# Substitutions in a minibinder against a bacterial VOC family protein

The target is a bacterial VOC family protein: MTIGSIVIRCYEFDKLLAFWQEALHYVPTRPAKDGWVILRDPDGTGPNVSLDQTRERRSGKRSRLHLDLYTTDQKGEVERLVKIGATRYPWRYKPDDDFVVLEDPDGNLFCVVEVPSES

The starting minibinder is: SPGAERVKAIIRELIAAGYQLALATENLSDSDDPDELHTWEFVILKLVDGEWVLASLVEADGVTEDEAEEIRKLVREDYKAR

Here is the predicted structure of the unmutated complex.
């Protein structure tokens, strides 16, 4: 038995699907249906990420799912992600932090983490 | 918090066993105040023979945003070291 994916709950399904497909360069394993889709890494290296539409909102503001995305070009990726709909989150950074916190269009937080280039 | 330390111990044990990990964290509380104690869910995946499988799913009470960040950092540092 295998775990299928990390699940992101979402309210604006079509909007968030467009965002995460472009953000991750992932593709649906099957056509989306009834507010559900499993996105896979076509290169086969990362875990699946699913979107599950919900109508139930938690009361108040809350932090949602928090993913870490790794890149060798943090500045470029942050600029790209903001262009497609992410927003910068006012995180209380410490001096040594090597990540940038963004918010997806539905309010989920995620980090863009600078990792070393191979070599 | 005891919950956060338990999650860290699980992650450290998995790293010591040689697994590559992926982590998702979620604040399950109704508040986003970073200084308050919240209930968090930690989904820890491990890579086994080319497939990502669940290693542990932990719901921990009494966890701050800073503690959740410490937990995320453990996985990030392992990724960078590979």
């Amino acid at each position: 038995m295998t775990i299928g994916s990390i699940v992101i709950r979402c309210y604006e399904f079509d909007k968030l699907l467009a965002f995460w497909q472009e953000a991750l360069h992932y593709v649906p394993t099957r056509p989306a249906k009834d507010g559900w889709v499993i996105l896979r890494d076509p290169d086969g290296t990362g875990p699946n990420v699913s979107l599950d539409q919900t109508r139930e909102r938690r009361s108040g503001k809350r932090s949602r799912l928090h993913l870490d995305l790794y890149t060798t070009d943090q500045k470029g990726e942050v600029e790209r992600l903001v262009k497609i709909g992410a927003t910068r989150y006012p995180w209380r950074y410490k001096p040594d932090d090597d990540f940038v916190v963004l918010e997806d269009p539905d309010g989920n937080l995620f980090c863009v983490v600078e990792v070393p280039s191979e070599s | 918090s005891p919950g956060a330390e338990r999650v860290k111990a699980i992650i450290r044990e998995l790293i010591a066993a040689g697994y590559q990990l992926a982590l998702a964290t979620e604040n399950l509380s109704d508040s986003d105040d970073p200084d308050e104690l919240h209930t968090w869910e930690f989904v820890i995946l491990k890579l086994v023979d080319g497939e990502w499988v669940l290693a542990s799913l932990v719901e921990a009470d009494g966890v701050t945003e800073d503690e959740a960040e410490e937990i995320r950092k453990l996985v990030r540092e392992d990724y960078k070291a590979r």

All structures and binding outcomes here are computed predictions, not laboratory measurements.

## N27D and K80F

Binder N27 grazes target S63 and R64, while K80, on helix 2, forms a salt bridge with target D98 and rests against V115 and P116. What do N27D and K80F do together?

Predicted affinity falls sharply, and the variant has no reliable placement on the target. Phenylalanine cannot keep the salt bridge, a plausible cost, though N27D may contribute.

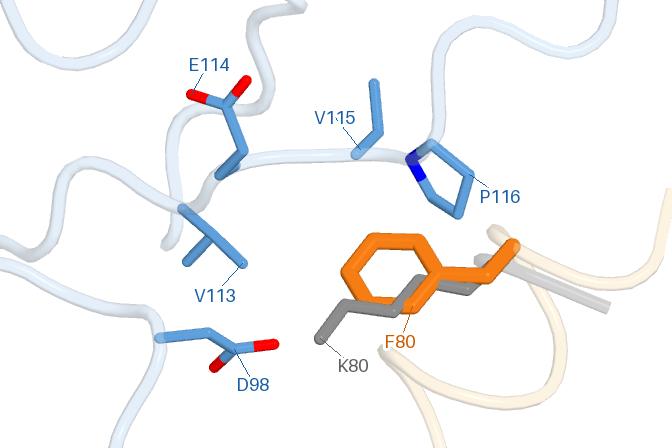
K80F near target D98, V115 and P116, with the old side chain gray, the new one orange and target residues blue. In every panel, a dashed line is a polar contact in that particular model; the description keeps to bonds found in a majority of the models.

## E26F, L28D and P34E

Binder E26 pairs with target R9 and touches L65, the L28 backbone hydrogen-bonds to target R58, and P34 lies against target R92. How does a variant with E26F, L28D and P34E fare?

It scores below the starting design, and its position is uncertain. Losing the R9 salt bridge may matter, but so may either loop substitution.

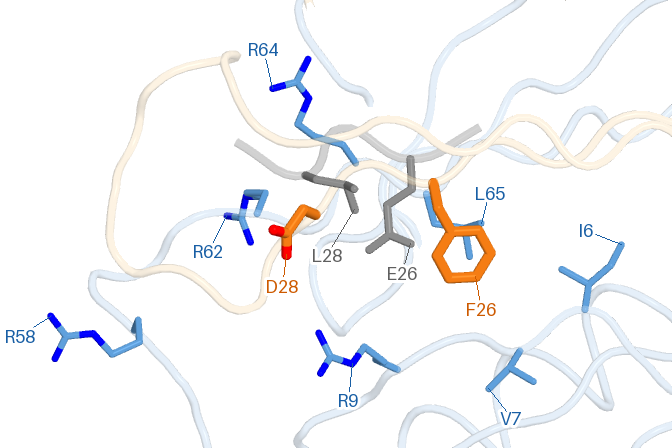
E26F and L28D beside target R9, R58 and L65.

## A22S, D32E and D35N

Binder A22 brushes target P47. In the binder's loop, D32 touches target K61 and D35 forms a salt bridge with target R92. What follows from A22S, D32E and D35N?

Computed binding goes down steeply, leaving no dependable complex. Removing the charge that pairs with R92 is one possible cause.

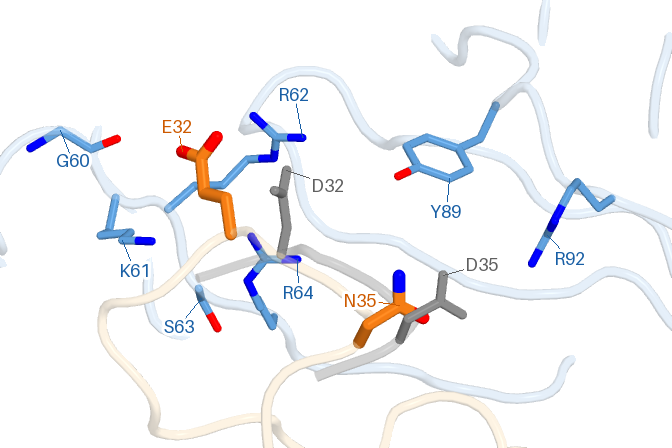
D32E and D35N with target K61, R64 and R92.

## E26Y, L47R and E69T

Binder E26 contacts target R9 and L65, L47 has no lasting partner, and E69 leans on target F99. What is the effect of E26Y, L47R and E69T?

Predicted affinity rises, and this variant becomes the running best. Y26 still touches target L65 and hydrogen-bonds to the backbone of V7. R47 hydrogen-bonds to the target backbone at G44 and T45, and T69 stays against F99. Elsewhere, binder K73 gains a salt bridge with target D97, and R76 reaches target Y70. Long polar side chains probably suit this exposed backbone, but the variant cannot apportion the credit.

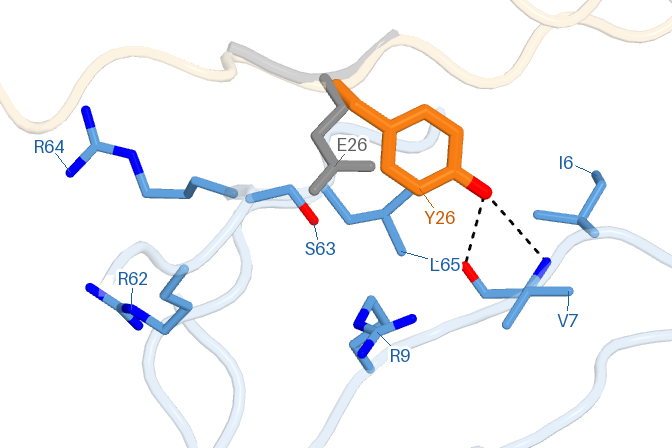
E26Y among target V7, R9 and L65.

## D32N and Y79D

Binder D32 now skims target R64, and Y79 sits against target Y70 and V115. How do D32N and Y79D compare with the running best?

The variant scores far below it and cannot be placed with confidence. A small, charged aspartate is probably a poor replacement for a ring on this largely nonpolar patch, although D32N is not tested alone.

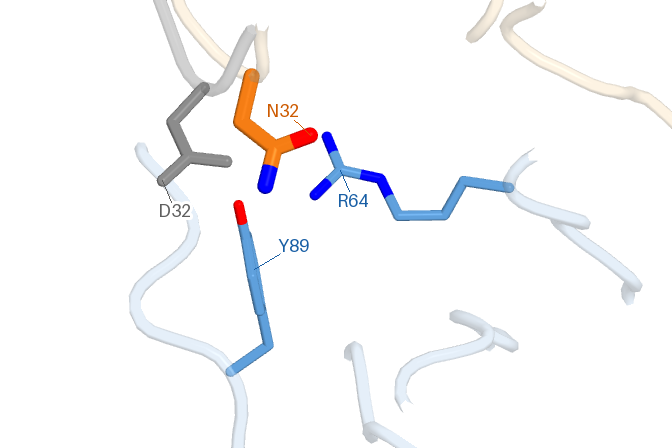
D32N near target R64 and Y89, with the variant laid onto the earlier design's pose.

## Y26W and E65N

Binder Y26 engages the target's V7 backbone and L65, while E65 lies against target W91. What happens with Y26W and E65N?

Predicted affinity is much lower. W26 touches target R64 and L65 but lacks the V7 hydrogen bond, while N65 stays on W91. Among other shifts, binder L45 trades target P47 for I3, and R76 loses its packing against target D68. The bulkier ring, which has no hydroxyl, may disturb the fit, though E65N could share the responsibility.

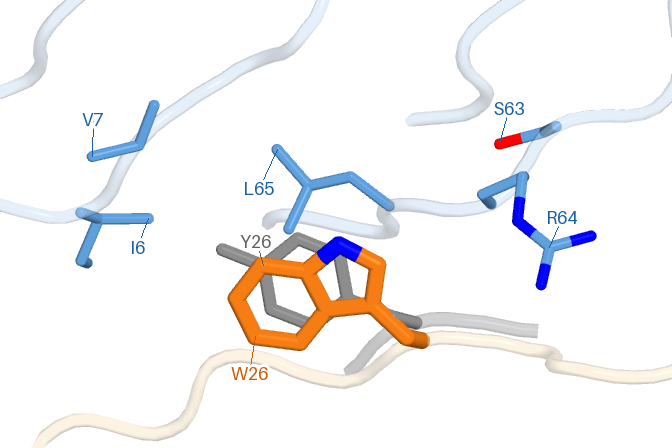
Y26W beside target V7, R64 and L65.

## L23K and D32E

Binder L23, on strand 1, only just reaches target L67, and D32 has a similarly faint contact with target R64. Do L23K and D32E matter?

Together they are predicted to be strongly deleterious, with no clear binding geometry. The faint original contacts do not explain this, though a lysine near nonpolar L67 might be unfavorable.

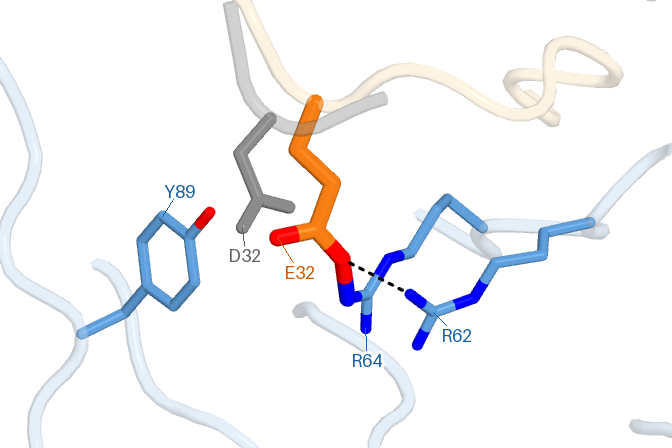
D32E with target R62, R64 and Y89.

## Y79W

Near the end of helix 2, binder Y79 contacts target Y70 and V115. What does Y79W do alone?

Computed binding goes up, and the substitution joins the running best. W79 rests on Y70 and no longer on V115. Since it gains no new partner, the benefit may come from a broader ring covering Y70 better.

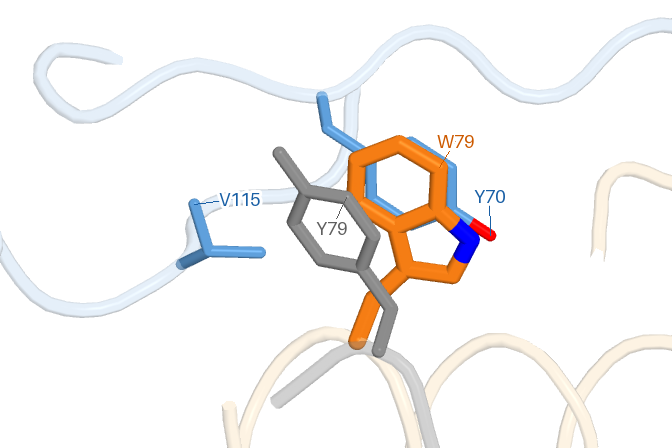
Y79W next to target Y70 and V115.

## N27T, W52I and V75L

Binder N27 pairs backbone to backbone with target R64. W52 hydrogen-bonds to the target's T45 backbone and covers G46 and P47, and V75 grazes target Y70. Where do N27T, W52I and V75L leave the design?

It scores far below the running best, and its docking is unresolved. Isoleucine has neither the flat ring nor the ring NH of tryptophan, making W52I a likely but unproven cause.

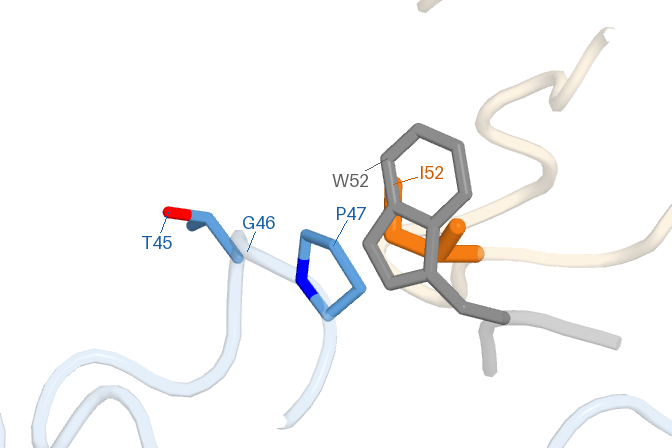
W52I by target T45, G46 and P47.

## A24F, D32Y and L54M

Binder A24 touches target I6, D32 brushes target Y89, and L54 has no consistent contact. What comes of A24F, D32Y and L54M?

Predicted affinity falls a long way. F24 reaches target I6, P47, L65 and L67, M54 meets target I3, and Y32 stays marginal. However, binder L45 loses target P47, and R47 stops packing against target T45. The phenylalanine may crowd its neighbors out of place, so added contacts need not mean a better fit.

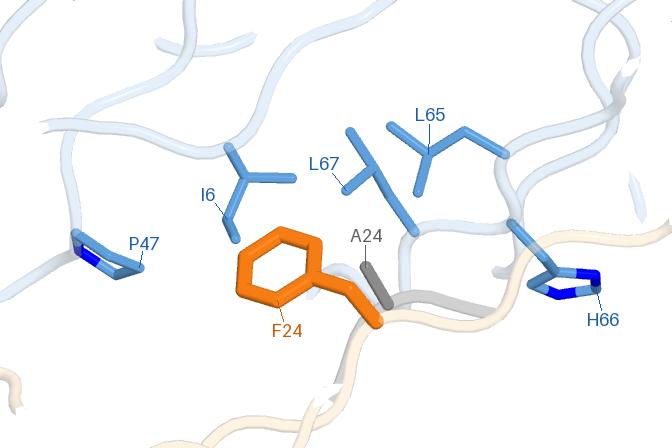
A24F among target I6, P47, L65 and L67.

## L23M and E41K

Binder L23 lightly touches target L67 and D68, while E41, on strand 2, has no regular target partner. What is predicted for L23M and E41K?

Predicted affinity is higher, and both substitutions are carried forward. M23 merely grazes L67 and K41 makes no steady contact, so the contacts do not explain the gain.

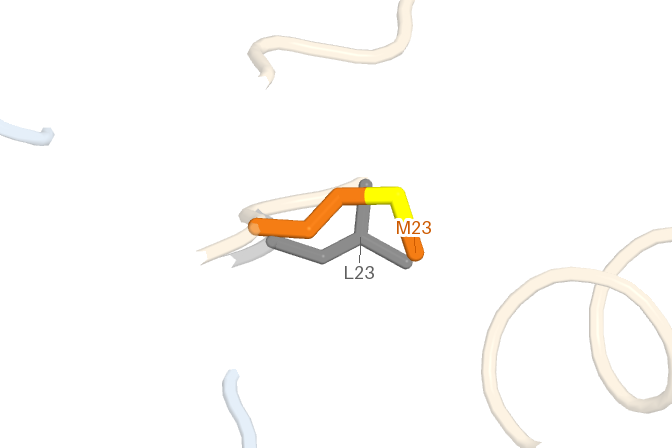
L23M, with no target residue close enough to be drawn.

## T69E

Binder T69 now only skims target W91 and F99. What does restoring the starting residue with T69E do?

Computed binding goes down. E69 settles against F99, but the salt bridge from binder K73 to target D97 disappears. A glutamate one helical turn from K73 may compete for it or repel D97. This single substitution suggests that threonine contributes to the earlier gain.

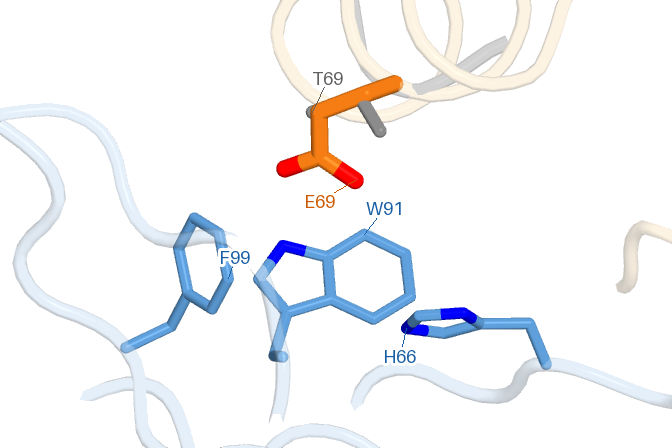
T69E near target H66, W91 and F99.

## N27Q, D30F and D32Y

Binder N27 and D32 both lie against target R64, N27 also pairing with its backbone, and D30 brushes target K61. How does the design respond to N27Q, D30F and D32Y?

Predicted affinity is far lower, and no trustworthy arrangement emerges. Exchanging acidic loop residues for aromatics may suit this positively charged stretch of the target poorly.

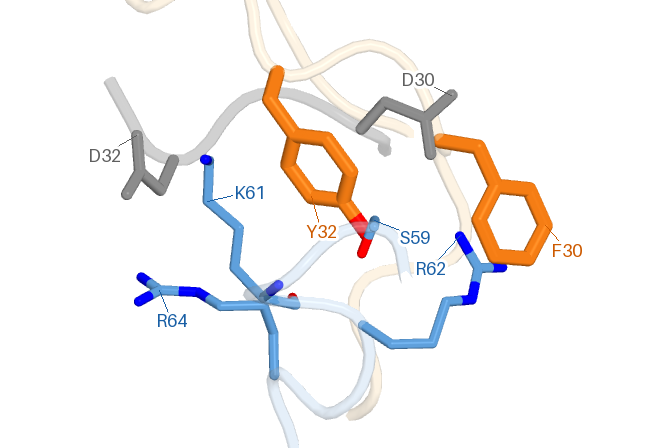
D32Y and D30F near target K61 and R64, with the variant laid onto the earlier design's pose.

## L45Y, D66G and K80E

Binder L45 nestles against target I6 and P47, while D66 and K80 form salt bridges with target K94 and D98, respectively. What results from L45Y, D66G and K80E?

The combination is predicted to be highly deleterious, and the complex is poorly defined. Any of them could contribute: tyrosine may crowd the site, glycine removes a charge and may loosen the helix, and glutamate may repel D98.

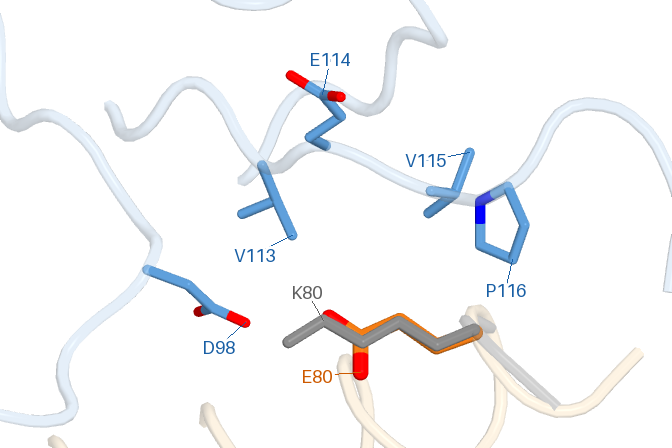
K80E near target D98, V115 and P116, with the variant laid onto the earlier design's pose.

## Y26V and R47F

Binder Y26 hydrogen-bonds to the target backbone at V7, and R47 does so at G44 and T45. What do Y26V and R47F change?

Computed binding goes down markedly, without a convincing bound position. Neither new side chain can form those hydrogen bonds, which suggests that polar tips matter at one or both sites.

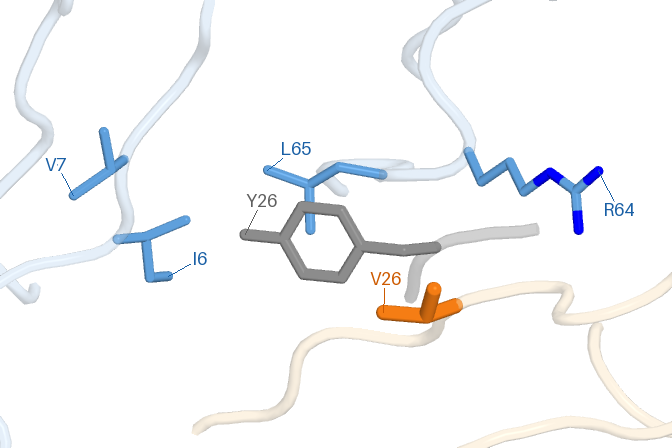
Y26V beside target V7 and L65.

## H38Q

Binder H38, on strand 2, makes no persistent target contact. What is the effect of H38Q?

It is predicted to be about neutral, and the running best keeps histidine. Q38 also lacks a partner, which probably explains the result. Binder A22 gains contact with target P47, to no evident benefit.

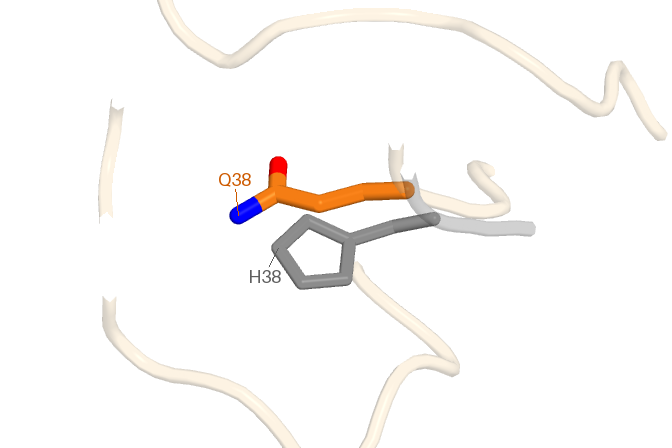
H38Q, with no target residue near enough to show.

## G50D, E65I and K80S

Binder G50 grazes target G44, E65 touches target W91, and K80 engages target D98, V115 and P116. How does a variant with G50D, E65I and K80S score?

It scores far below the running best, and its placement is doubtful. Serine lacks the charge and reach of lysine, a likely cost, although losing a flexible loop glycine or altering the W91 contact may also count.

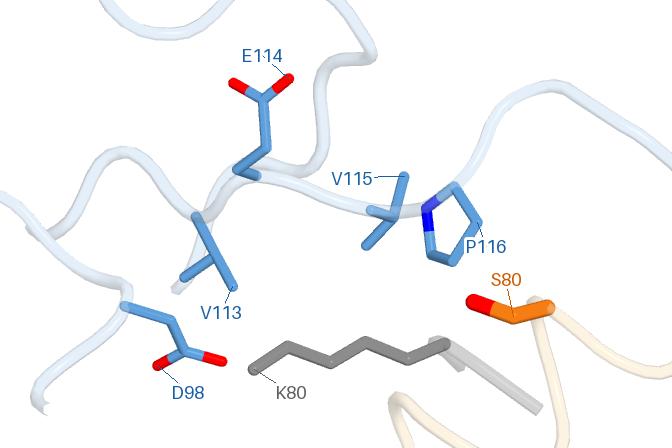
K80S with target D98, V115 and P116.

## What this target wants from a binder

The overall best design carries L23M, E26Y, E41K, L47R, E69T and Y79W. It scores far above the start, and its interface is predicted with confidence.

Its sequence is: SPGAERVKAIIRELIAAGYQLAMATYNLSDSDDPDELHTWKFVILKRVDGEWVLASLVEADGVTEDEATEIRKLVREDWKAR

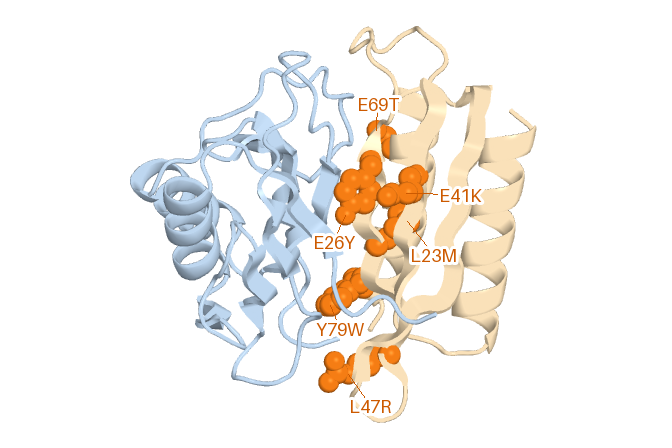
The whole final complex, with the target pale blue, the binder pale orange and side chains that differ from the start as orange spheres.

The predictions favor a binder whose first strand pairs with the target backbone, T25 with target H66 and N27 with target R64. Small A24 and aliphatic L45 fit against target I6. Around them, the favored side chains combine packing with hydrogen bonds to the target backbone: tyrosine at binder position 26, arginine at 47 and tryptophan at 52.

Along helix 2, the predictions favor complementary charges. Binder K73, R76 and K80 meet target D97, D68 and D98, respectively, and binder D66 meets target K94. Tryptophan at 79 and threonine rather than glutamate at 69 have the clearest support, since each is tested alone.

The changes to avoid are less certain, because they come from combined substitutions. The predictions disfavor variants that add bulk at binder position 24 or 45, remove the hydrogen-bonding groups at 26, 47 or 52, strip aspartates from the loop after strand 1, put a charge at 23 or 79, or replace K80.